# Nanobody design against bacterial ribosomal protein bL21

The starting design was a nanobody (VHH) lying across several strands and adjoining loops of its target, bacterial large ribosomal subunit protein bL21. Nothing here was measured: every structure and every effect on binding is a prediction.

Target: MYAIIKTGGKQYCVEEGKQITIEKLPIAENGEVAFDQVLMVSGDTVKIGQPFVEGAKVTAKVLEHGKDKKIRIFKYKAKSNYRRRQGHRQPFTKVQIEKIEG

Starting design: QVQLVETGGGLVQPGGSLRLSCTASGFKSDYYYDHWVRQAPGKGLEWLSGIGGDAKPPFYADSVKGRFTISRDNAKNTLYLQMNSLQPDDTAVYFCAKVAYETEDTSQLYWGQGTQVTVSS

Predicted starting complex, target first:
Amino acid sequence: MYAIIKTGGKQYCVEEGKQITIEKLPIAENGEVAFDQVLMVSGDTVKIGQPFVEGAKVTAKVLEHGKDKKIRIFKYKAKSNYRRRQGHRQPFTKVQIEKIEG
Amino acid sequence: QVQLVETGGGLVQPGGSLRLSCTASGFKSDYYYDHWVRQAPGKGLEWLSGIGGDAKPPFYADSVKGRFTISRDNAKNTLYLQMNSLQPDDTAVYFCAKVAYETEDTSQLYWGQGTQVTVSS
């Protein structure tokens, strides 16, 4: 079972339990988020959105935030000058998909 | 450029058959989920059939099971829909749709332009 979600102007193919790295969200670590812009839900049958599947949502847990989504080591509290230089990197949020409803 | 092009639509009498083709080009990923979807006049999209990327069996909506057969020829980058026992309420624009990975993190749902199938006496 998978779903196609749209967030931050990009699309993601997600499954329950999968971790994905997406555009940064304003949700604290360990917070929950729901994605309601669901383009498709593919399970035993398939539901196609026009543009979104009505009533579908994907819930996820925020694991961490960072900059430069290819870096596995996240910054802890850093000096302000260092942060200004890193402010040009791509912010990201890593989430774990908990449930696909649709 | 990524393209999906459907062909094989047309006018057919009730009880007749058609085979639709969808040729894909410009995709960089070898991992795909392929689907056939139709839209009847004045209605929303109706999913018909799908094939996964890993040798999993194809699957069908109840409304077409036993009449329609999806298949894929990876050497030709072509998806097929064999439609038998067509009835007037099968009249629709038929689309192929492909879910393909763009990067390790992102994927995209692609659509063809559609091909018209008309079932009429």
């Amino acid at each position: 079972m998978y779903a196609i979600i749209k967030t931050g102007g990009k699309q993601y193919c997600v499954e329950e339990g999968k971790q994905i790295t997406i555009e940064k969200l304003p949700i604290a670590e360990n917070g929950e988020v729901a994605f309601d812009q669901v383009l498709m839900v593919s399970g035993d049958t398939v539901k196609i959105g026009q543009p979104f599947v009505e009533g579908a949502k994907v819930t996820a847990k925020v694991l961490e935030h960072g900059k430069d989504k290819k870096i596995r080591i996240f910054k802890y509290k850093a000096k302000s000058n260092y942060r200004r230089r890193q402010g040009h990197r791509q912010p990201f949020t890593k989430v774990q998909i908990e449930k696909i409803e649709g | 450029q990524v393209q999906l092009v459907e062909t094989g639509g047309g006018l057919v009498q009730p009880g007749g058959s058609l085979r639709l083709s969808c040729t894909a080009s410009g995709f960089k990923s070898d991992y795909y989920y392929d689907h056939w979807v139709r839209q009847a006049p004045g209605k929303g999209l109706e999913w018909l059939s799908g094939i996964g990327g890993d040798a999993k069996p194809p699957f069908y909506a109840d409304s077409v099971k036993g009449r329609f057969t999806i298949s894929r020829d990876n050497a030709k980058n072509t998806l097929y829909l064999q439609m038998n026992s067509l009835q007037p309420d099968d009249t629709a624009v038929y689309f192929c749709a492909k879910v393909a990975y763009e990067t390790e993190d992102t994927s995209q749902l692609y659509w063809g332009q559609g091909t018209q199938v008309t079932v009429s006496s």

Residues are numbered sequentially along each chain, without an antibody scheme. CDR3 ran beside the target strand from K10 to C13, where binder S107 and L109 hydrogen-bonded to target Q11. In CDR1, Y33 and H35 met target Y2. Framework residues V37, L45, W47 and W111, with F59 of CDR2, covered a largely hydrophobic patch around target V46 and I48. Each candidate was built on the best design so far, the working design, and its changes were carried forward only if it improved on that design.

1. H35F replaced a CDR1 histidine that hydrogen-bonded to target Y2 and rested against target M40. The calculation strongly disfavored it. No reliable binding mode emerged, perhaps because a larger, wholly nonpolar ring fitted poorly between those residues.

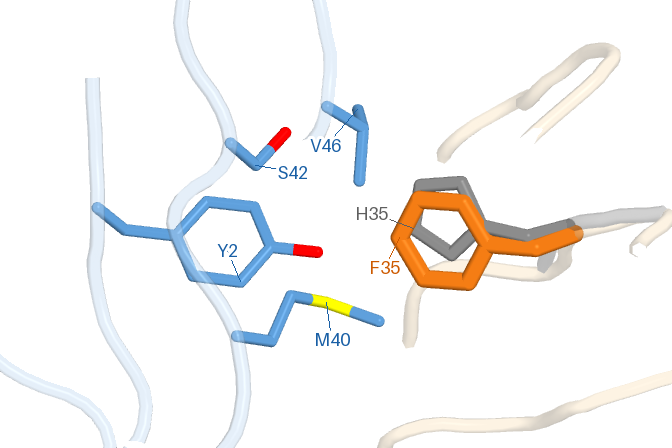
H35F overlaid on the earlier pose, with the old side chain gray, the new one orange, and target Y2, M40, S42 and V46 blue. Each close-up shows one of several predicted models, with close polar atoms joined by dashes; some don't hold up in repeat predictions, and the text doesn't count them.

2. S107R changed a CDR3 serine that paired backbone to backbone with target Q11 and hydrogen-bonded to the backbone of target C13. This was a poorer predicted binder and could not be placed with confidence. Arginine may have been too long for a site so close to the strand.

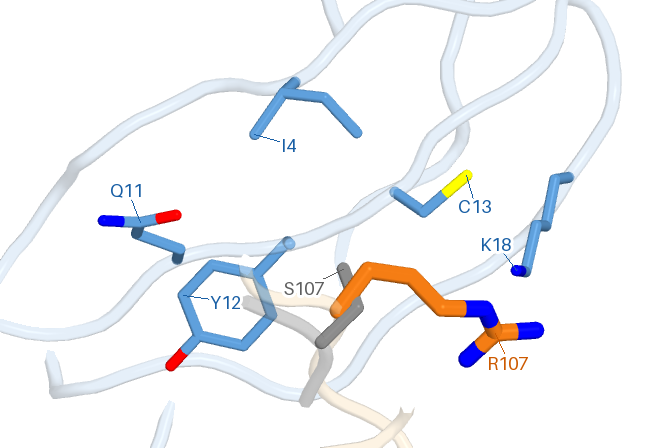
S107R overlaid on the earlier pose, beside target Q11, Y12 and C13.

3. V99Y/D105S altered two CDR3 residues: the valine lay against target I4, while the aspartate only grazed target Y12 and T21. The pair was disfavored by the calculation, and its docking was uncertain. Crowding by tyrosine was a plausible cause, but the two changes could not be separated.

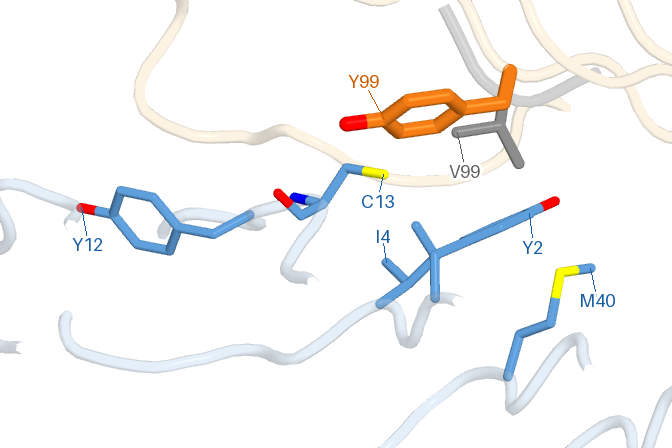
V99Y overlaid on the earlier pose, near target Y2, I4 and M40.

4. T106Q lengthened a CDR3 side chain that leaned on target K10 and Y12. The calculation favored it, and it became the working design. Glutamine touched the same residues, so the contacts alone did not explain the gain; a longer, neutral side chain may have lain more comfortably along them.

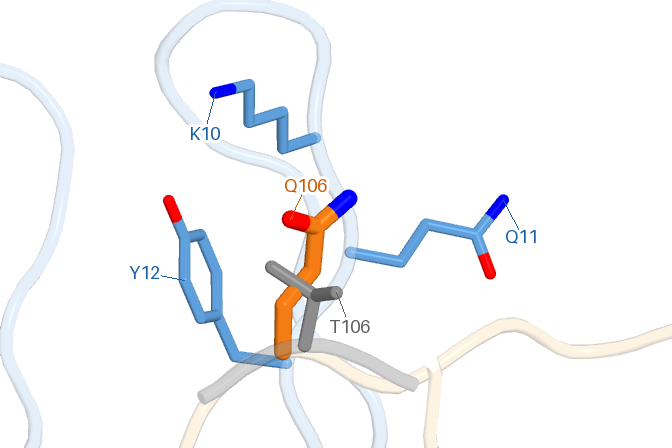
T106Q beside target K10, Q11 and Y12.

5. Y33E/Y101L replaced a CDR1 tyrosine resting on target Y2 and a CDR3 tyrosine resting on target C13. Predicted binding was about the same, and neither change was kept. E33 stayed against target Y2 and added a hydrogen bond to it, while L101 had no lasting contact. Binder H35 also lost its bond to target Y2, and V99 its contact with target I4, so gains and losses may have cancelled.

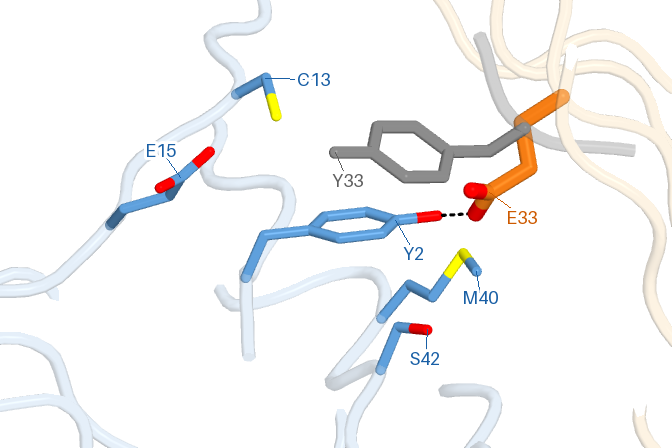
Y33E near target Y2, C13 and M40.

6. F59L/V99S reduced two hydrophobic side chains, which had covered target V46 and I4 respectively. The result was a much poorer predicted binder, with no dependable placement. Lost nonpolar packing was a possible reason, though neither change could be singled out.

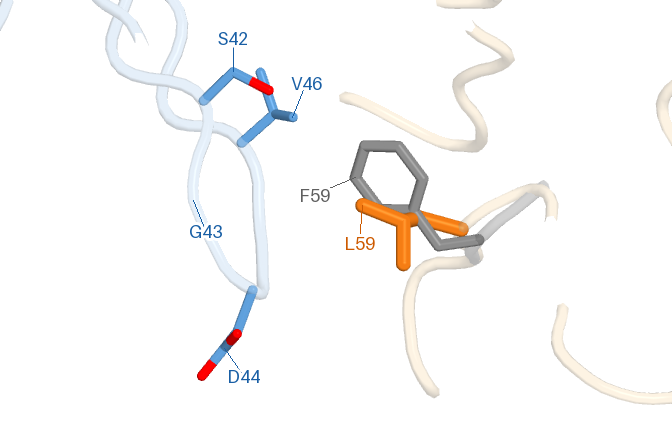
F59L overlaid on the earlier pose, near target S42, D44 and V46.

7. Y33M exchanged the ring lying on target Y2 for a flexible, nonpolar chain. It was heavily disfavored by the calculation, which settled on no clear complex. Methionine has neither an aromatic ring nor a strong hydrogen-bonding group, and target Y2 may have needed one or the other.

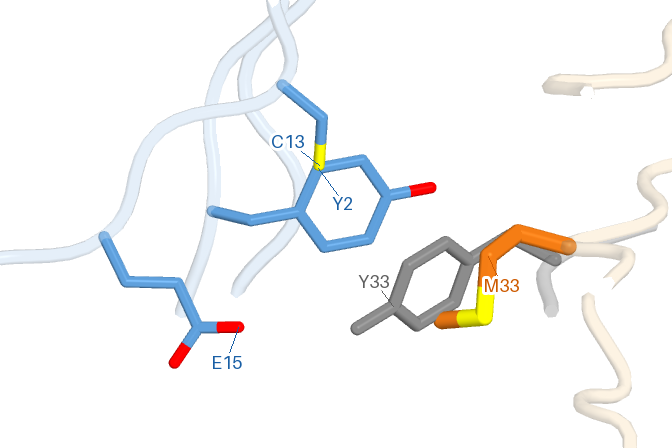
Y33M near target Y2, C13 and E15.

8. Q106E put a negative charge on the side chain lying along target K10 and Y12, with little change in shape. The calculation disfavored it. Glutamate kept both contacts and even formed a salt bridge with target K10, so the contacts did not account for the loss. A surface ion pair does not always repay the cost of stripping water from its charges, which may have applied here.

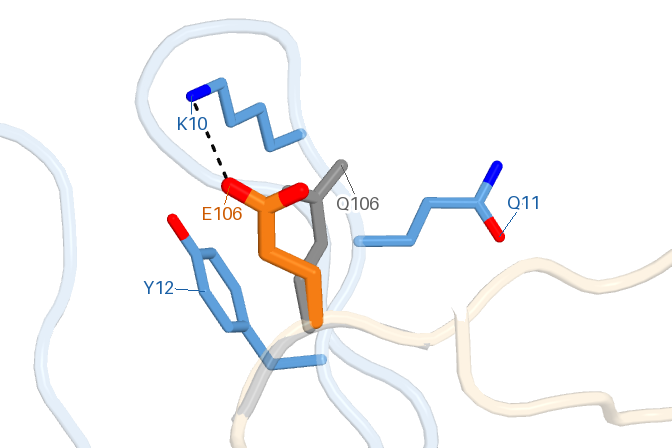
Q106E beside target K10, Q11 and Y12.

9. Q108L replaced a CDR3 glutamine that only brushed target Q11. This candidate was a far poorer predicted binder, and its position on the target was unresolved. So slight a contact explained little; an effect on the loop's own shape was possible.

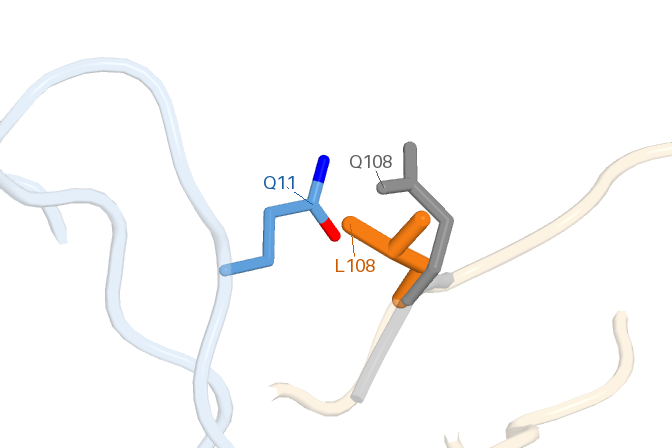
Q108L overlaid on the earlier pose, beside target Q11.

10. F59T put a small polar residue in place of the CDR2 ring covering target V46. The calculation had no real preference, and F59 stayed. Threonine made no persistent contact, which suggested that the ring was dispensable, perhaps because binder W47 also covered target V46.

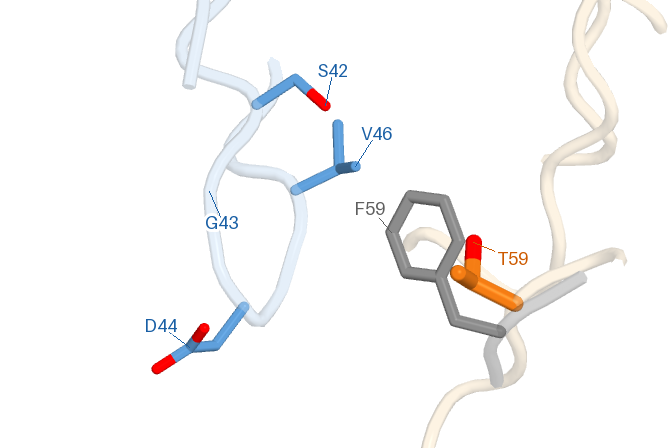
F59T near target S42, G43, D44 and V46.

11. Q106Y brought an aromatic ring to the position against target K10 and Y12. It was strongly disfavored by the calculation and gave no trustworthy complex. Taken with threonine and glutamate, this suggested that the site suited a side chain that was long, flexible and uncharged.

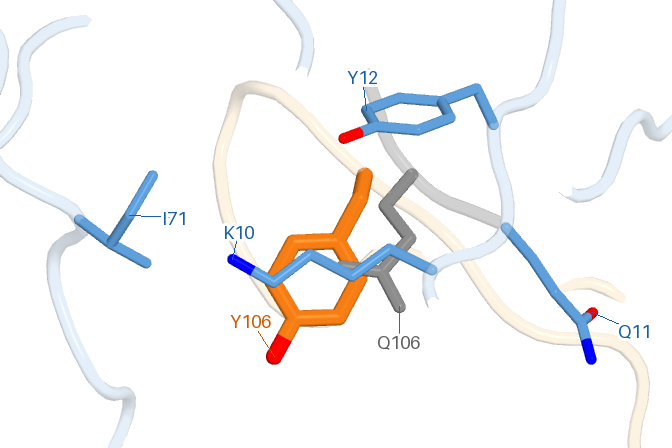
Q106Y near target K10, Q11, Y12 and I71.

12. L109Y enlarged a CDR3 leucine that touched target M40 and hydrogen-bonded through its backbone to target Q11. A much poorer predicted binder resulted, without a well-defined orientation. Tyrosine could in principle make the same backbone bond, so its bulk or polarity was the likelier problem.

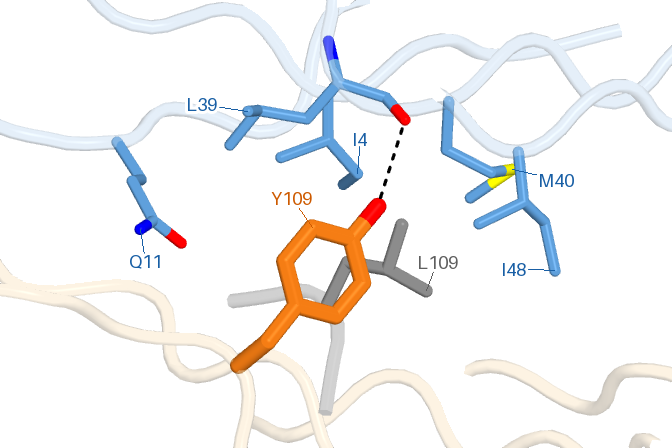
L109Y near target I4, Q11, L39 and M40.

13. V99I/L109V added a carbon to the side chain on target I4 and removed one from the side chain on target M40. The calculation disfavored the pair by a wide margin and could not place it reliably. Both residues remained aliphatic, so exact shape probably mattered at one or both positions.

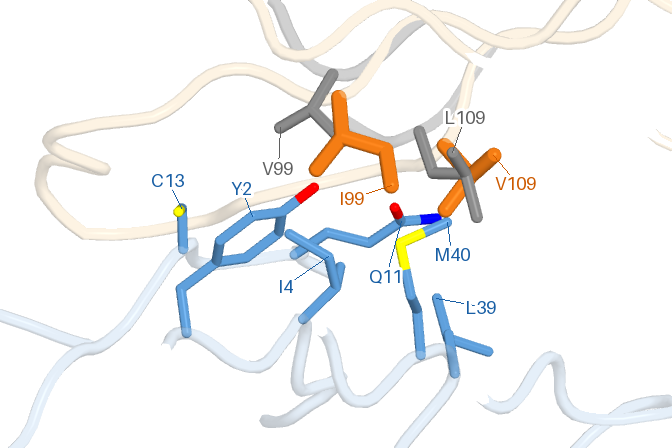
V99I/L109V overlaid on the earlier pose, near target I4, Q11 and M40.

14. F59Y/V99W added a hydroxyl to the ring on target V46 and put tryptophan where valine met target I4. This was a far poorer predicted binder, with uncertain docking. Since position 59 had tolerated threonine, crowding at 99 seemed the likelier cause, although that change was not isolated.

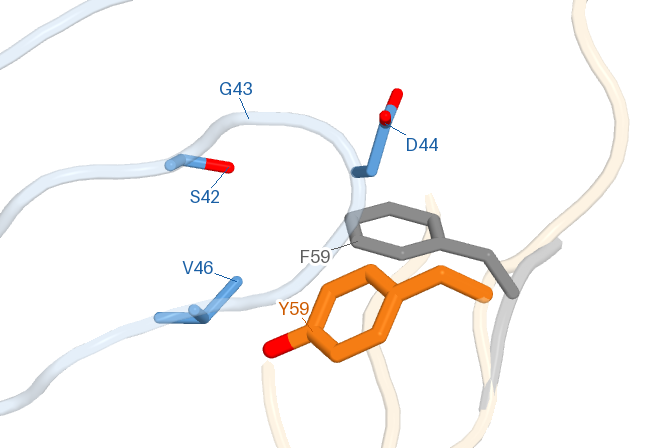
F59Y overlaid on the earlier pose, near target S42, D44 and V46.

15. L109R placed a long, charged side chain where leucine touched target M40, beside its backbone bond to target Q11. The calculation strongly disfavored it, leaving no convincing arrangement. Like tyrosine, arginine may have been too large or too polar for this largely hydrophobic spot.

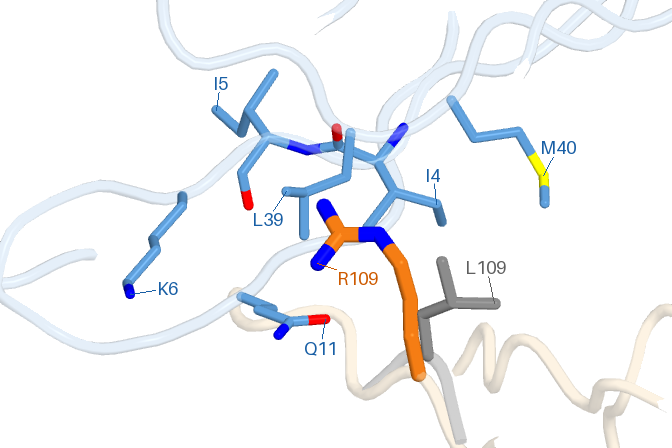
L109R overlaid on the earlier pose, near target I4, K6, Q11 and M40.

16. Y101E/S107V changed two CDR3 residues that touched target C13; the serine also hydrogen-bonded to the backbones of target C13 and Q11. The pair was a better predicted binder and became the working design. V107 gave up the bond to target C13, kept the backbone pairing, and nestled against target Q11, Y12 and C13. E101 had no stable contact. Valine's preference for strand conformations and its compact nonpolar surface may have helped, but the credit belonged to the pair.

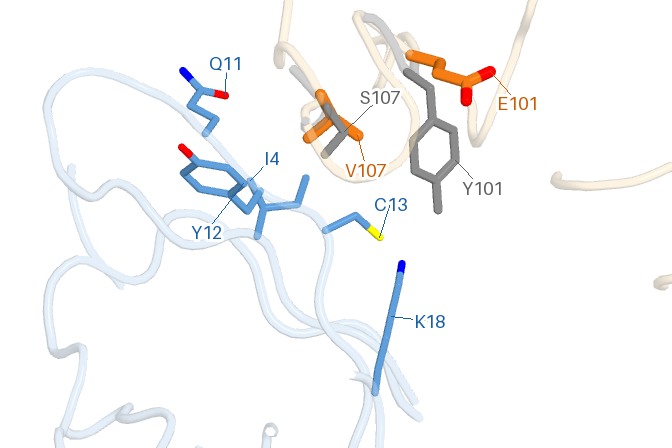
Y101E/S107V near target I4, Q11, Y12 and C13.

17. Y33E, now on its own, replaced the ring against target Y2. It was favored by the calculation and carried forward. E33 both lay against target Y2 and hydrogen-bonded to it, while binder H35 lost its bond to that tyrosine and L109 its contact with target M40. A carboxylate is a good acceptor for a tyrosine hydroxyl, which may have outweighed those losses. The difference from candidate 5 could have reflected the different residues at binder positions 101 and 107.

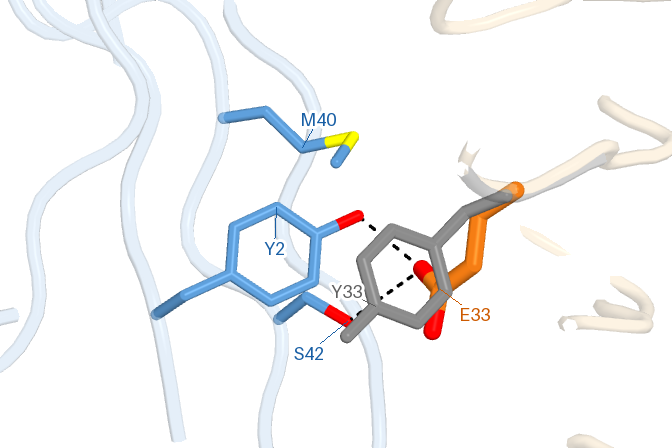
Y33E near target Y2, M40 and S42.

18. D105G removed a CDR3 side chain that by now formed a salt bridge with target K18 and touched target I20, while its backbone paired with target C13. Predicted binding was essentially unchanged, and D105 stayed. Glycine kept only the backbone bond, suggesting that the main chain mattered more here than the charge.

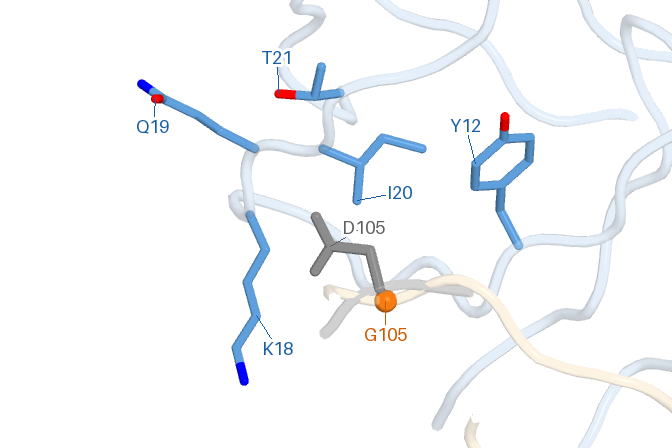
D105G near target Y12, K18 and I20.

19. F59R/L109H replaced the ring on target V46 and the leucine whose backbone bonded to target Q11. The calculation heavily disfavored the pair. R59 hydrogen-bonded to target S42 and the backbone of target G43, and H109 kept the backbone bond, so the contacts gave no obvious explanation. Losing leucine fitted the earlier results at 109, but arginine could also have contributed.

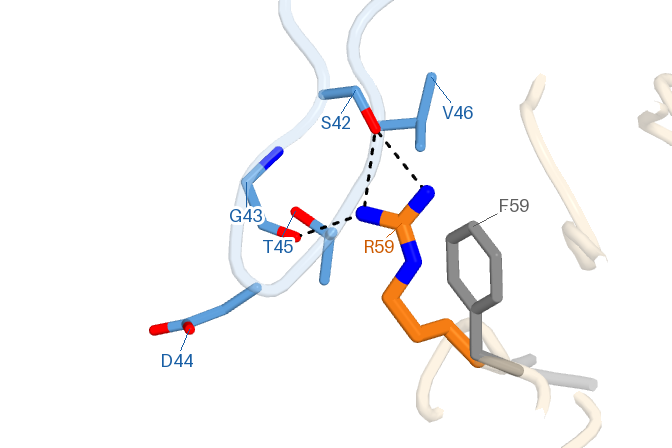
F59R near target S42, G43 and V46.

The best design overall was candidate 17, carrying Y33E/Y101E/T106Q/S107V. It was a far better predicted binder than the starting design, although confidence in its modelled interface was only moderate.

Final design: QVQLVETGGGLVQPGGSLRLSCTASGFKSDYYEDHWVRQAPGKGLEWLSGIGGDAKPPFYADSVKGRFTISRDNAKNTLYLQMNSLQPDDTAVYFCAKVAEETEDQVQLYWGQGTQVTVSS

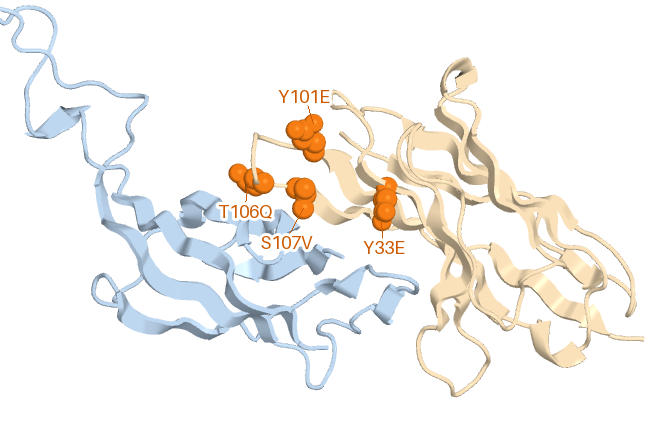
The final complex, with the target pale blue, the binder pale orange, and side chains that differ from the start as orange spheres.

Against this target, the predictions favored a CDR3 laid along the strand from K10 to C13, held by backbone hydrogen bonds from binder positions 105, 107 and 109. Neutral glutamine at 106 suited target K10 and Y12 better than threonine, glutamate or tyrosine. Compact valine at 107 was favored in company with glutamate at 101. In CDR1, target Y2 was best matched by a hydrogen-bonding glutamate at 33, at least with that CDR3. The hydrophobic part of the interface came from binder V99 on target I4 and M40, and from V37, W47 and W111 over target V46 and I48, with binder L45 on target Q50; these framework residues were never varied.

The predictions also favored keeping binder H35, Q108, L109 and probably V99, which was only ever changed alongside another residue. Leucine at 109 remained preferred to everything tried, although its contact with target M40 lapsed, so it may also have supported the loop. The changes to avoid were bulkier residues at 35, 99 and 109, tyrosine at 106, arginine at 107 and methionine at 33. The side chains of F59 and D105 appeared dispensable, and salt bridges were a poor guide: gaining one to target K10 accompanied poorer predicted binding, while losing one to target K18 made little difference.